Student: The target is a probable nicotinate-nucleotide adenylyltransferase from Planctomycetaceae: MPGDEKNVMKLGIYGGTFDPVHLGHLILAESVCEQLSLDEVWFVPAFQNPHKMGRATTPPKARMEMLRFAISGNPRFRLCDLEIKRKGHSYTFETLQAIQELHLDAEKYLLIGADSLTDFPNWREPETILSLAKLVAVNRGRSPAVIPEYLEPSQVCLLEMPAIDISATEIRNRCEAGQSIRYLTPRSVELYISANQLYKPSPEESETT

The starting design is a 71-residue minibinder: MDEEEIKELFRDVYKAFKKSEGASPQDKEALNAFFDLFEKYGGSDFGNDVIDAFMILFLEEAVERAEKEQQ

The predicted pose of the binder on its target:
């Protein structure tokens, strides 16, 4: 055996809007962390909300605070604010480069939904992403995905988890409708939403964009 | 955790909770008082659970304040 057997840090990188973070996100992160023996999972909230049409989006500050409440009790989960601080478009390759500079010797695992595999070649600089991280394609309530031909087996892990169909959109819709979100988010996130009146019903809004 | 560590945990958490009294759930100083405790006690599942419970209590009080302001 080589005498240099210090474990290389295995770092999961989980990007998303997290509007709000919910148990589907947490269960996915925990499952991947366990299955791949990751040391940490970094939750990386996007700066821009892709929902710019027809209704106000939750500010990055609120989404970060909900994440902090959701993950602070887990010593393996970290909040990474690199995309919030960078502002503008949130390109994954730039985030991975910034993390590489912080942790030169970490093995990086990019957590994506299995349905993102078909679109991944259209991301900005996909080859740069593959040079910096291994893709982890996770099936969240769909049939298992097939690894596309453009990927080598060493570039991707295809993982399974229970079929859990929790979405931030449904949570926002339930809040607007005055319906319960109990057990869809951690208790602290639920209370944060209530205390700040997030996702409250509003008068009918005109769609101007 | 031994008994002395448990006593210190509860003292620290109670201080953070008292410092947060009446604060907005977006008040950075109040939130950081709790989040700093996760850094100090992060190697203990019990410590994390205790800190989380007091954060929940803080947030419940913020909900109550918001409801009173609607009257």
């Amino acid at each position: 055996m080589p005498g240099d057997e210090k474990n290389v840090m295995k770092l999961g990188i989980y990007g998303g809007t997290f509007d709000p973070v919910h148990l589907g996100h947490l269960i996915l992160a925990e499952s991947v962390c366990e299955q791949l023996s990751l040391d940490e999972v970094w939750f990386v909230p996007a700066f821009q909300n892709p929902h710019k049409m027809g209704r106000a989006t939750t500010p990055p500050k609120a989404r970060m605070e909900m994440l902090r409440f959701a993950i602070s009790g887990n010593p393996r989960f970290r909040l990474c604010d690199l995309e919030i601080k960078r502002k503008g478009h949130s390109y994954t390759f730039e985030t991975l480069q910034a993390i590489q500079e912080l942790h030169l010797d970490a093995e990086k695992y990019l957590l994506i939904g299995a349905d993102s595999l078909t679109d991944f070649p259209n991301w900005r600089e996909p080859e740069t992403i593959l040079s910096l991280a291994k893709l982890v394609a996770v099936n969240r309530g769909r049939s298992p995905a097939v690894i596309p031909e453009y990927l080598e087996p060493s570039q991707v892990c295809l993982l399974e988890m229970p079929a859990i169909d929790i979405s931030a959109t449904e949570i926002r819709n339930r809040c607007e409708a005055g319906q319960s979100i109990r057990y869809l988010t951690p208790r602290s996130v639920e209370l944060y939403i209530s205390a700040n009146q997030l996702y409250k019903p509003s008068p009918e809004e005109s769609e101007t964009t | 955790m031994d008994e002395e560590e448990i006593k210190e945990l509860f003292r620290d958490v109670y201080k953070a909770f008292k410092k947060s009294e009446g604060a907005s759930p977006q008040d950075k100083e109040a939130l950081n008082a709790f989040f700093d405790l996760f850094e100090k006690y992060g190697g203990s599942d019990f410590g994390n659970d205790v800190i989380d419970a007091f954060m929940i209590l803080f947030l419940e009080e913020a909900v109550e304040r918001a409801e009173k302001e609607q009257q």

How does it sit?

Tutor: All structures and binding effects here are computed predictions, not measurements. The binder's second helix lies against target Glu65, Arg68, Phe69 and the Ser72–Gly73 loop. Its third helix also meets Phe69 and runs along the target helix from Arg187 to Ala195, while a binder loop reaches Asn196. Edited residues are always the binder's, and the partners they touch are the target's. Each trial is compared with the reference, the best design so far.

Student: Ile56 and Glu60 both touch Leu191 and Arg187, with Glu60 forming a salt bridge to the arginine. Do Ile56Leu and Glu60Ile compromise binding?

Tutor: Yes, severely, by prediction. No reliable pose emerges. Losing the charge pair may contribute, as may reshaping position 56.

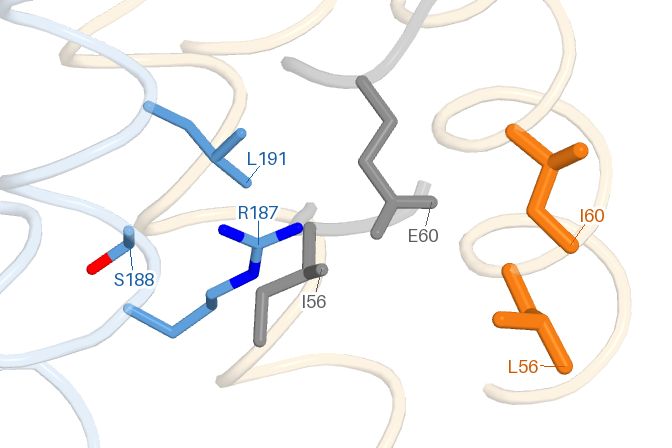
Ile56Leu and Glu60Ile overlaid on the earlier pose, with old side chains gray, new ones orange, and target Arg187, Ser188 and Leu191 blue. Only one of the repeated predictions is pictured each time, with dashes for its possible hydrogen bonds; only those that persist from model to model count as bonds in the text.

Student: Leu59 sits against Phe69, Ser188 and Leu191, and Gln70 grazes Gln197. Do Leu59Phe and Gln70Met help or hurt?

Tutor: They hurt predicted binding. Phe59 trades Ser188 for Tyr192, while Met70 still grazes Gln197. The ring may fit less well than leucine.

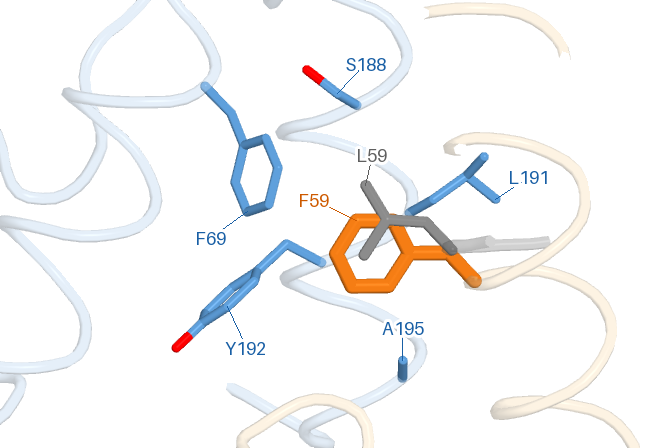
Leu59Phe beside target Phe69, Ser188, Leu191 and Tyr192.

Student: In the loop, Pro25 touches Ala195 and Gln26 hydrogen-bonds to Asn196. Any binding penalty from Pro25Ala and Gln26Thr?

Tutor: None is predicted, and no bonus either, so the reference stays. Ala25 only skims the target. Thr26 rests on Tyr192, perhaps offsetting the lost bond.

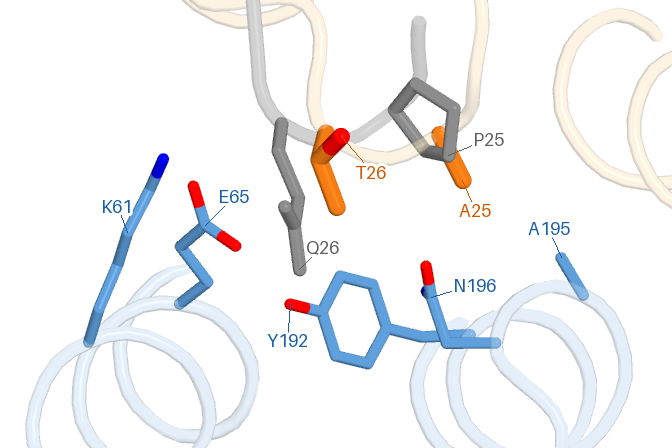
Gln26Thr and Pro25Ala near target Tyr192, Ala195 and Asn196.

Student: Do Gln26Met and Glu60Asp, at the Asn196 hydrogen bond and Arg187 salt bridge, impair binding?

Tutor: Yes, modelled binding is impaired. Asp60 keeps the bridge, and Met26 touches Tyr192 and Asn196 without the hydrogen bond. Either the shorter acid or the greasier loop could be responsible.

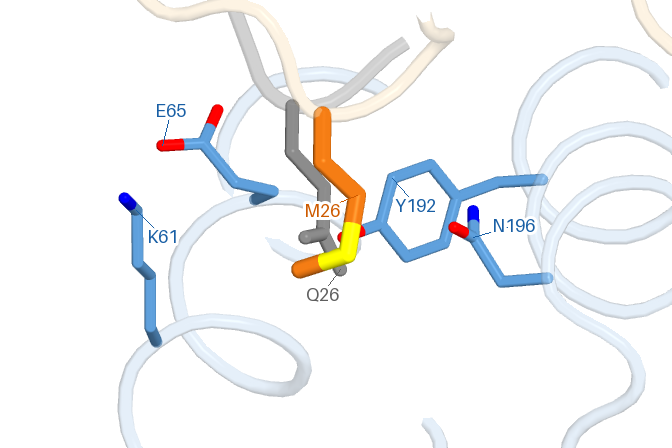
Gln26Met near target Tyr192 and Asn196.

Student: Pro25 meets Ala195, and Ile56 meets Arg187 and Leu191. Would Pro25Ala with Ile56Ala make the binder better?

Tutor: Probably not; it looks worse, and its placement is uncertain. Alanine may be too small to cover Leu191 and the hydrocarbon stem of Arg187.

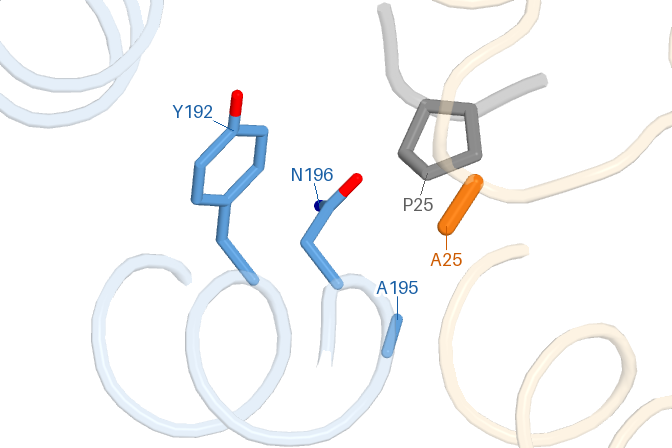
Pro25Ala near target Tyr192, Ala195 and Asn196.

Student: Do Gln26Phe, at the Asn196 bond, and Ile56Thr, against Arg187 and Leu191, sacrifice binding strength?

Tutor: Yes, predicted strength drops, with no dependable pose to inspect. Threonine branches like isoleucine, but its hydroxyl may suit that nonpolar contact poorly.

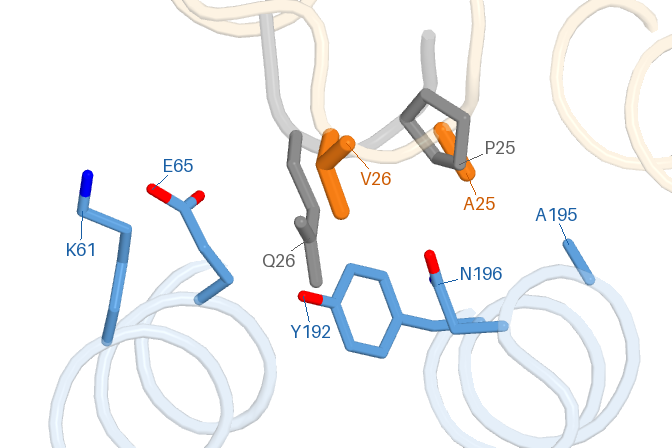
Gln26Val and Pro25Ala near target Tyr192, Ala195 and Asn196.

Student: To keep the order straight, the trial preceding that pair combines Pro25Ala, Gln26Val, Phe38His and Gln70Asn. Pro25 touches Ala195, Gln26 bonds to Asn196, Phe38 covers Ser72 and Gly73, and Gln70 grazes Gln197. Is strength sacrificed there?

Tutor: Yes, it is expected to fall. Ala25 makes only faint contact, Val26 exchanges Asn196 for Tyr192, and His38 and Asn70 keep the old partners. The contacts single out no cause. Neither this set nor the following Gln26Phe and Ile56Thr pair is carried forward.

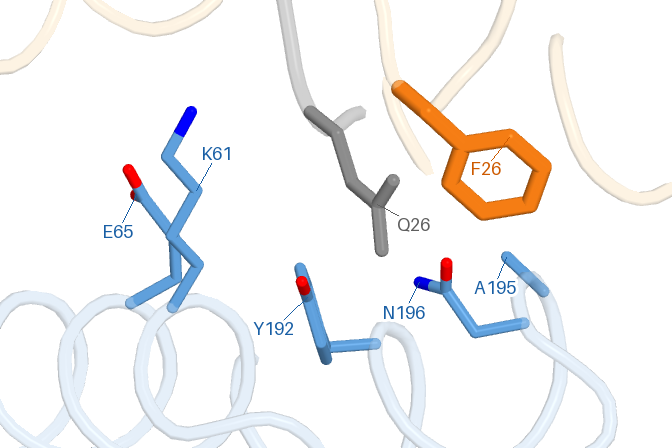
Gln26Phe near target Tyr192, Ala195 and Asn196.

Student: Gln26 bonds to Asn196, and Leu31, on the second helix, lies against Glu65 and Phe69. Do Gln26Lys and Leu31Gln compromise binding?

Tutor: No, they bring a large predicted improvement and become the reference. Gln31 keeps both partners and hydrogen-bonds to Glu65. Lys26 touches Asn196 without bonding, and binder Val63 gains Leu191. An amide plausibly suits the neighboring acid better than leucine does, though neither edit is isolated.

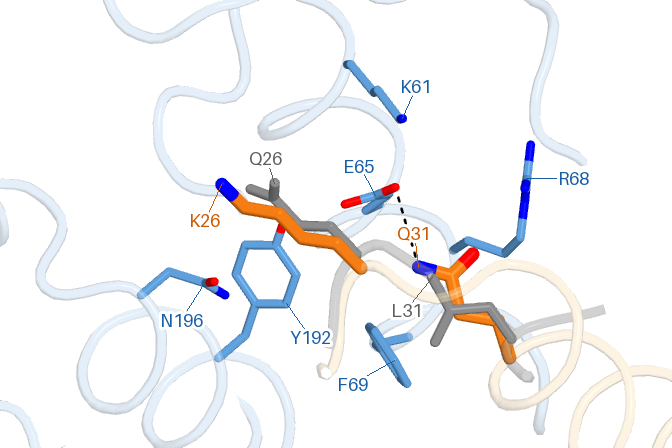
Gln26Lys and Leu31Gln with target Glu65, Phe69 and Asn196.

Student: Gly42, in a loop, brushes Pro75, and Asn48 bonds to the Gly73 backbone. Do Gly42Ile and Asn48Gln help or hurt?

Tutor: Neither, in the prediction, so they are dropped. Ile42 rests on Pro75 and binder Ile56 gains Ser188, but Gln48 loses the backbone bond. The changes may cancel.

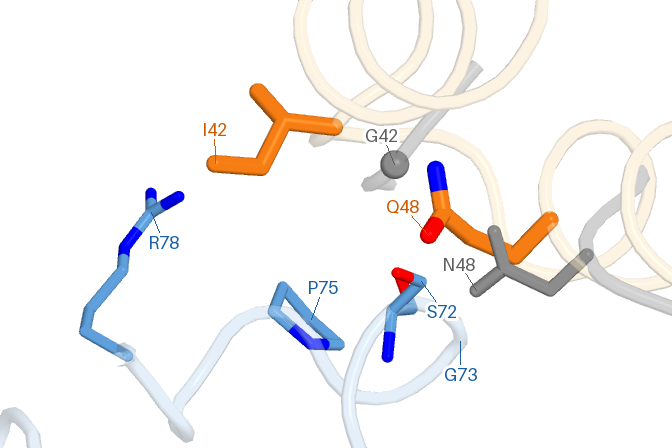
Asn48Gln and Gly42Ile near target Ser72, Gly73 and Pro75.

Student: Lys26 touches Asn196, Asp27 has no lasting partner, Met55 meets Phe69, and Ile56 meets Arg187 and Leu191. Any penalty from Lys26Val, Asp27Ser, Met55Ile and Ile56Val?

Tutor: Yes, a large predicted penalty. Val26 shifts to Tyr192, which binder Pro25 had been touching and now leaves, and binder Asn32 bonds to Arg68. Positions 55 and 56 keep their partners, so the contacts hardly explain such a loss.

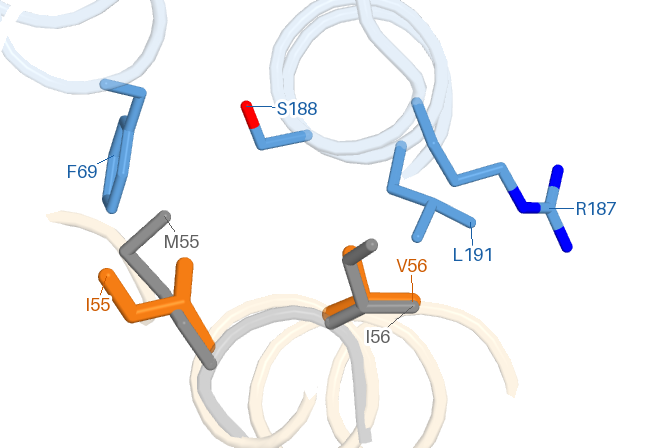
Ile56Val and Met55Ile with target Phe69, Arg187 and Leu191.

Student: Gln31 bonds to Glu65 and lies against it and Phe69, while Gly42 brushes Pro75. Do Gln31Asn and Gly42Tyr impair binding?

Tutor: Yes, computed binding suffers. Asn31 keeps the bond and Phe69 but no longer nestles against Glu65, so length may matter. Tyr42 meets Pro75, binder Asn32 bonds to Arg68, and binder Glu39 forms a salt bridge with Arg78. Added contacts do not guarantee a gain.

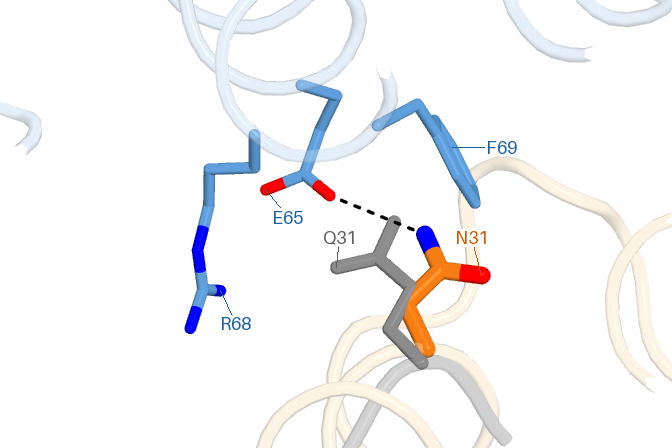
Gln31Asn beside target Glu65, Arg68 and Phe69.

Student: Pro25 rests on Tyr192, and Ala66, on the third helix, meets Ala195. Would Pro25Ala and Ala66Val make the binder better?

Tutor: Probably, yes, and both join the reference. Ala25 makes only glancing contacts, Val66 reaches Gln197 as well as Ala195, and binder Asn32 bonds to Arg68. Valine's extra bulk may help, though it is never tried alone.

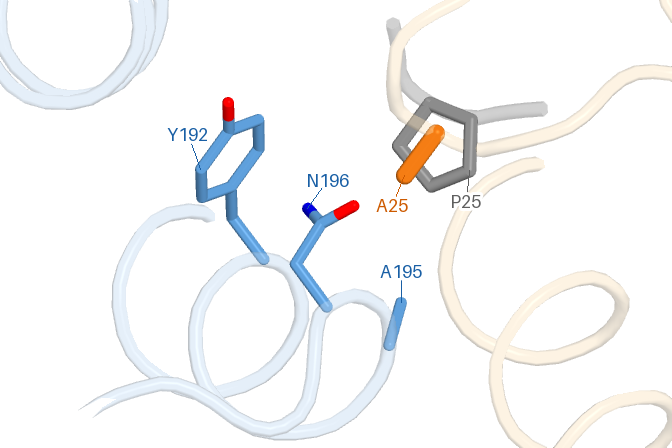
Pro25Ala beside target Tyr192, Ala195 and Asn196.

Student: Phe35 covers Arg68, Phe69 and Ser72. Ile56 and Leu59 share Leu191, and Ala62 skims Ala195. Do Phe35Leu, Ile56Leu, Leu59Tyr and Ala62Ile sacrifice strength?

Tutor: Yes, predicted strength falls sharply, and no trustworthy pose remains. Reshaping several central nonpolar contacts at once may spoil the fit.

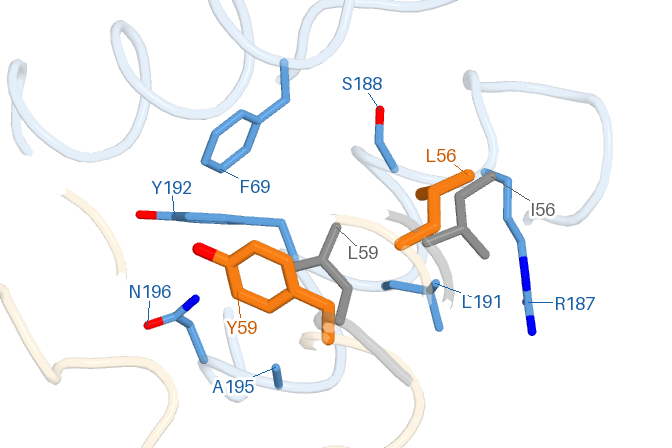
Leu59Tyr and Ile56Leu with target Phe69, Arg187 and Leu191.

Student: Lys26 touches Asn196, Phe38 covers Ser72 and Gly73, Ile56 meets Arg187 and Leu191, and Phe58 has no stable partner. Do Lys26Thr, Phe38His, Ile56Val and Phe58Trp compromise binding?

Tutor: No, they are a predicted improvement, and all enter the reference. Thr26 meets Tyr192, His38 adds a hydrogen bond to Ser72, Val56 keeps both partners, and Trp58 reaches Phe69. Binder Gln70 bonds to Gln197, while Asn32 loses its Arg68 bond. The new bonds and larger ring may help, but His38 and Val56 also occur in poorer designs, so context seems important.

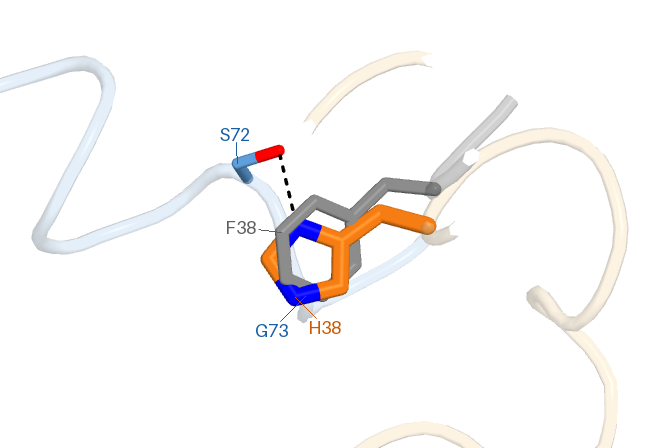
Phe38His beside target Ser72 and Gly73.

Student: Phe35 and Met55 share Phe69, Asn48 bonds to Gly73, and Val66 meets Ala195 and Gln197. Do Phe35Tyr, Asn48Tyr, Met55Gln and Val66Glu help or hurt?

Tutor: They hurt badly in the prediction, leaving the pose unresolved. Polar groups at formerly nonpolar contacts could be costly, as could replacing Asn48's amide.

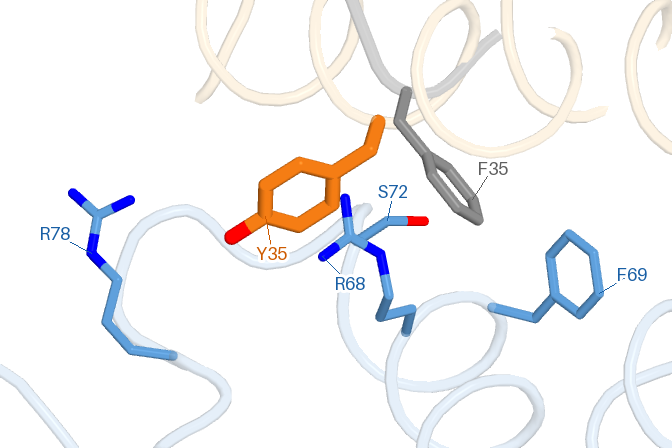
Phe35Tyr near target Arg68, Phe69 and Ser72.

Student: Lys28 grazes Glu65, Leu59 meets Phe69, Ser188 and Leu191, Val66 touches Ala195 and Gln197, and Gln70 bonds to Gln197. Any penalty from Lys28Arg, Leu59Met, Val66Glu and Gln70Arg?

Tutor: Yes, a heavy one is predicted. Arg28 has no lasting contact, Met59 adds Tyr192, and Arg70 keeps the bond. Glu66 merely brushes Ala195, so losing valine's close fit is one plausible cause.

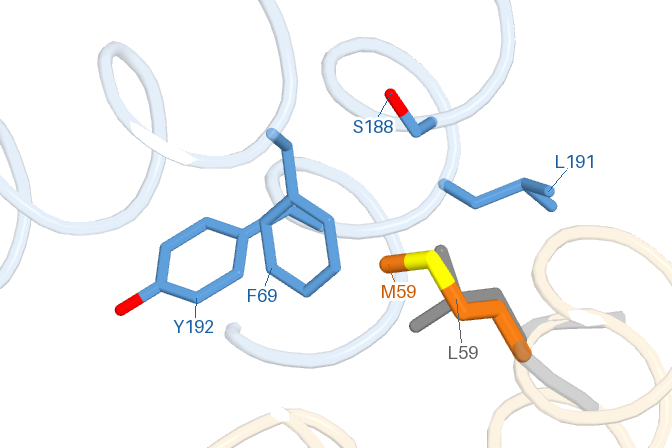
Leu59Met among target Phe69, Ser188, Leu191 and Tyr192.

Student: Phe35 and Leu59 both press on Phe69, with Phe35 also reaching Ser72 and Leu59 reaching Ser188. Do Phe35Leu and Leu59Phe impair binding?

Tutor: Yes, modelled binding is greatly impaired. Leu35 loses Ser72, and Phe59 leaves Phe69 and Ser188 for Tyr192 and Ala195. Binder Thr26 and Trp58 lose their packing, and His38 its bond. Swapping the ring and the leucine seems to disturb the wider interface.

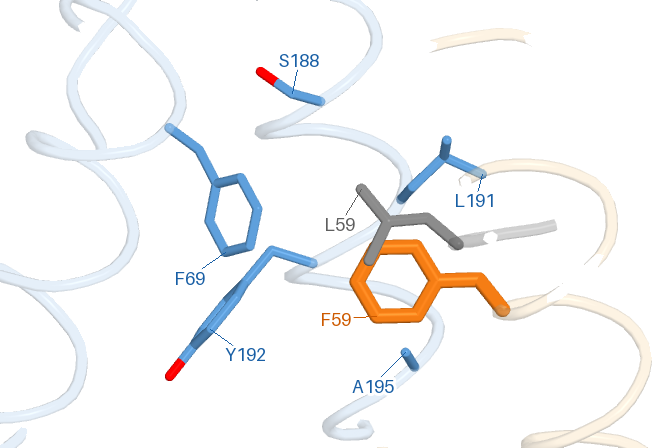
Leu59Phe with target Phe69, Leu191, Tyr192 and Ala195.

Student: Which design is best overall?

Tutor: The one carrying Pro25Ala, Gln26Thr, Leu31Gln, Phe38His, Ile56Val, Phe58Trp and Ala66Val, which is predicted to bind far better than the start.

Its sequence is: MDEEEIKELFRDVYKAFKKSEGASATDKEAQNAFFDLHEKYGGSDFGNDVIDAFMVLWLEEAVERVEKEQQ

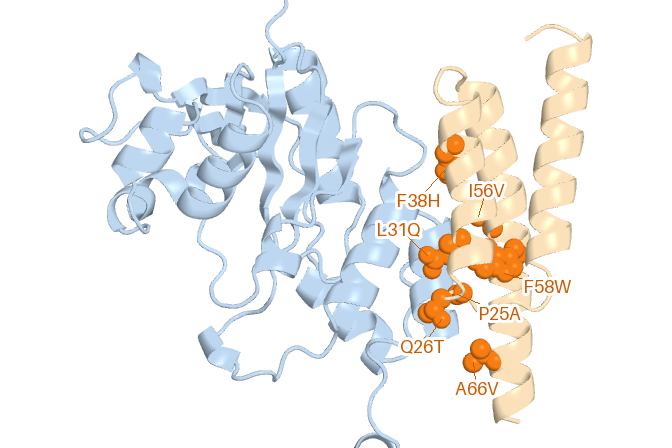
The final complex, with the target pale blue, the binder pale orange and side chains changed from the start as orange spheres.

Student: What does this target want from a binder?

Tutor: The predictions favor nonpolar cover for target Phe69, from binder Phe35, Met55, Trp58 and Leu59, and small branched side chains along target Leu191 and Ala195, from Val63, Val66 and valine or isoleucine at 56. Around that core they favor matched polar partners: binder Gln31 by Glu65, His38 with Ser72, Asn48 with the Gly73 backbone, Glu60 with Arg187, and Gln70 with Gln197. Gln31 still touches Glu65 in the final model, though without its earlier hydrogen bond.

They disfavor designs with aromatics at 59, leucine, alanine or threonine at 56, glutamate at 66, or a replacement for Phe35. Because the edits come in groups, each of these preferences remains an inference.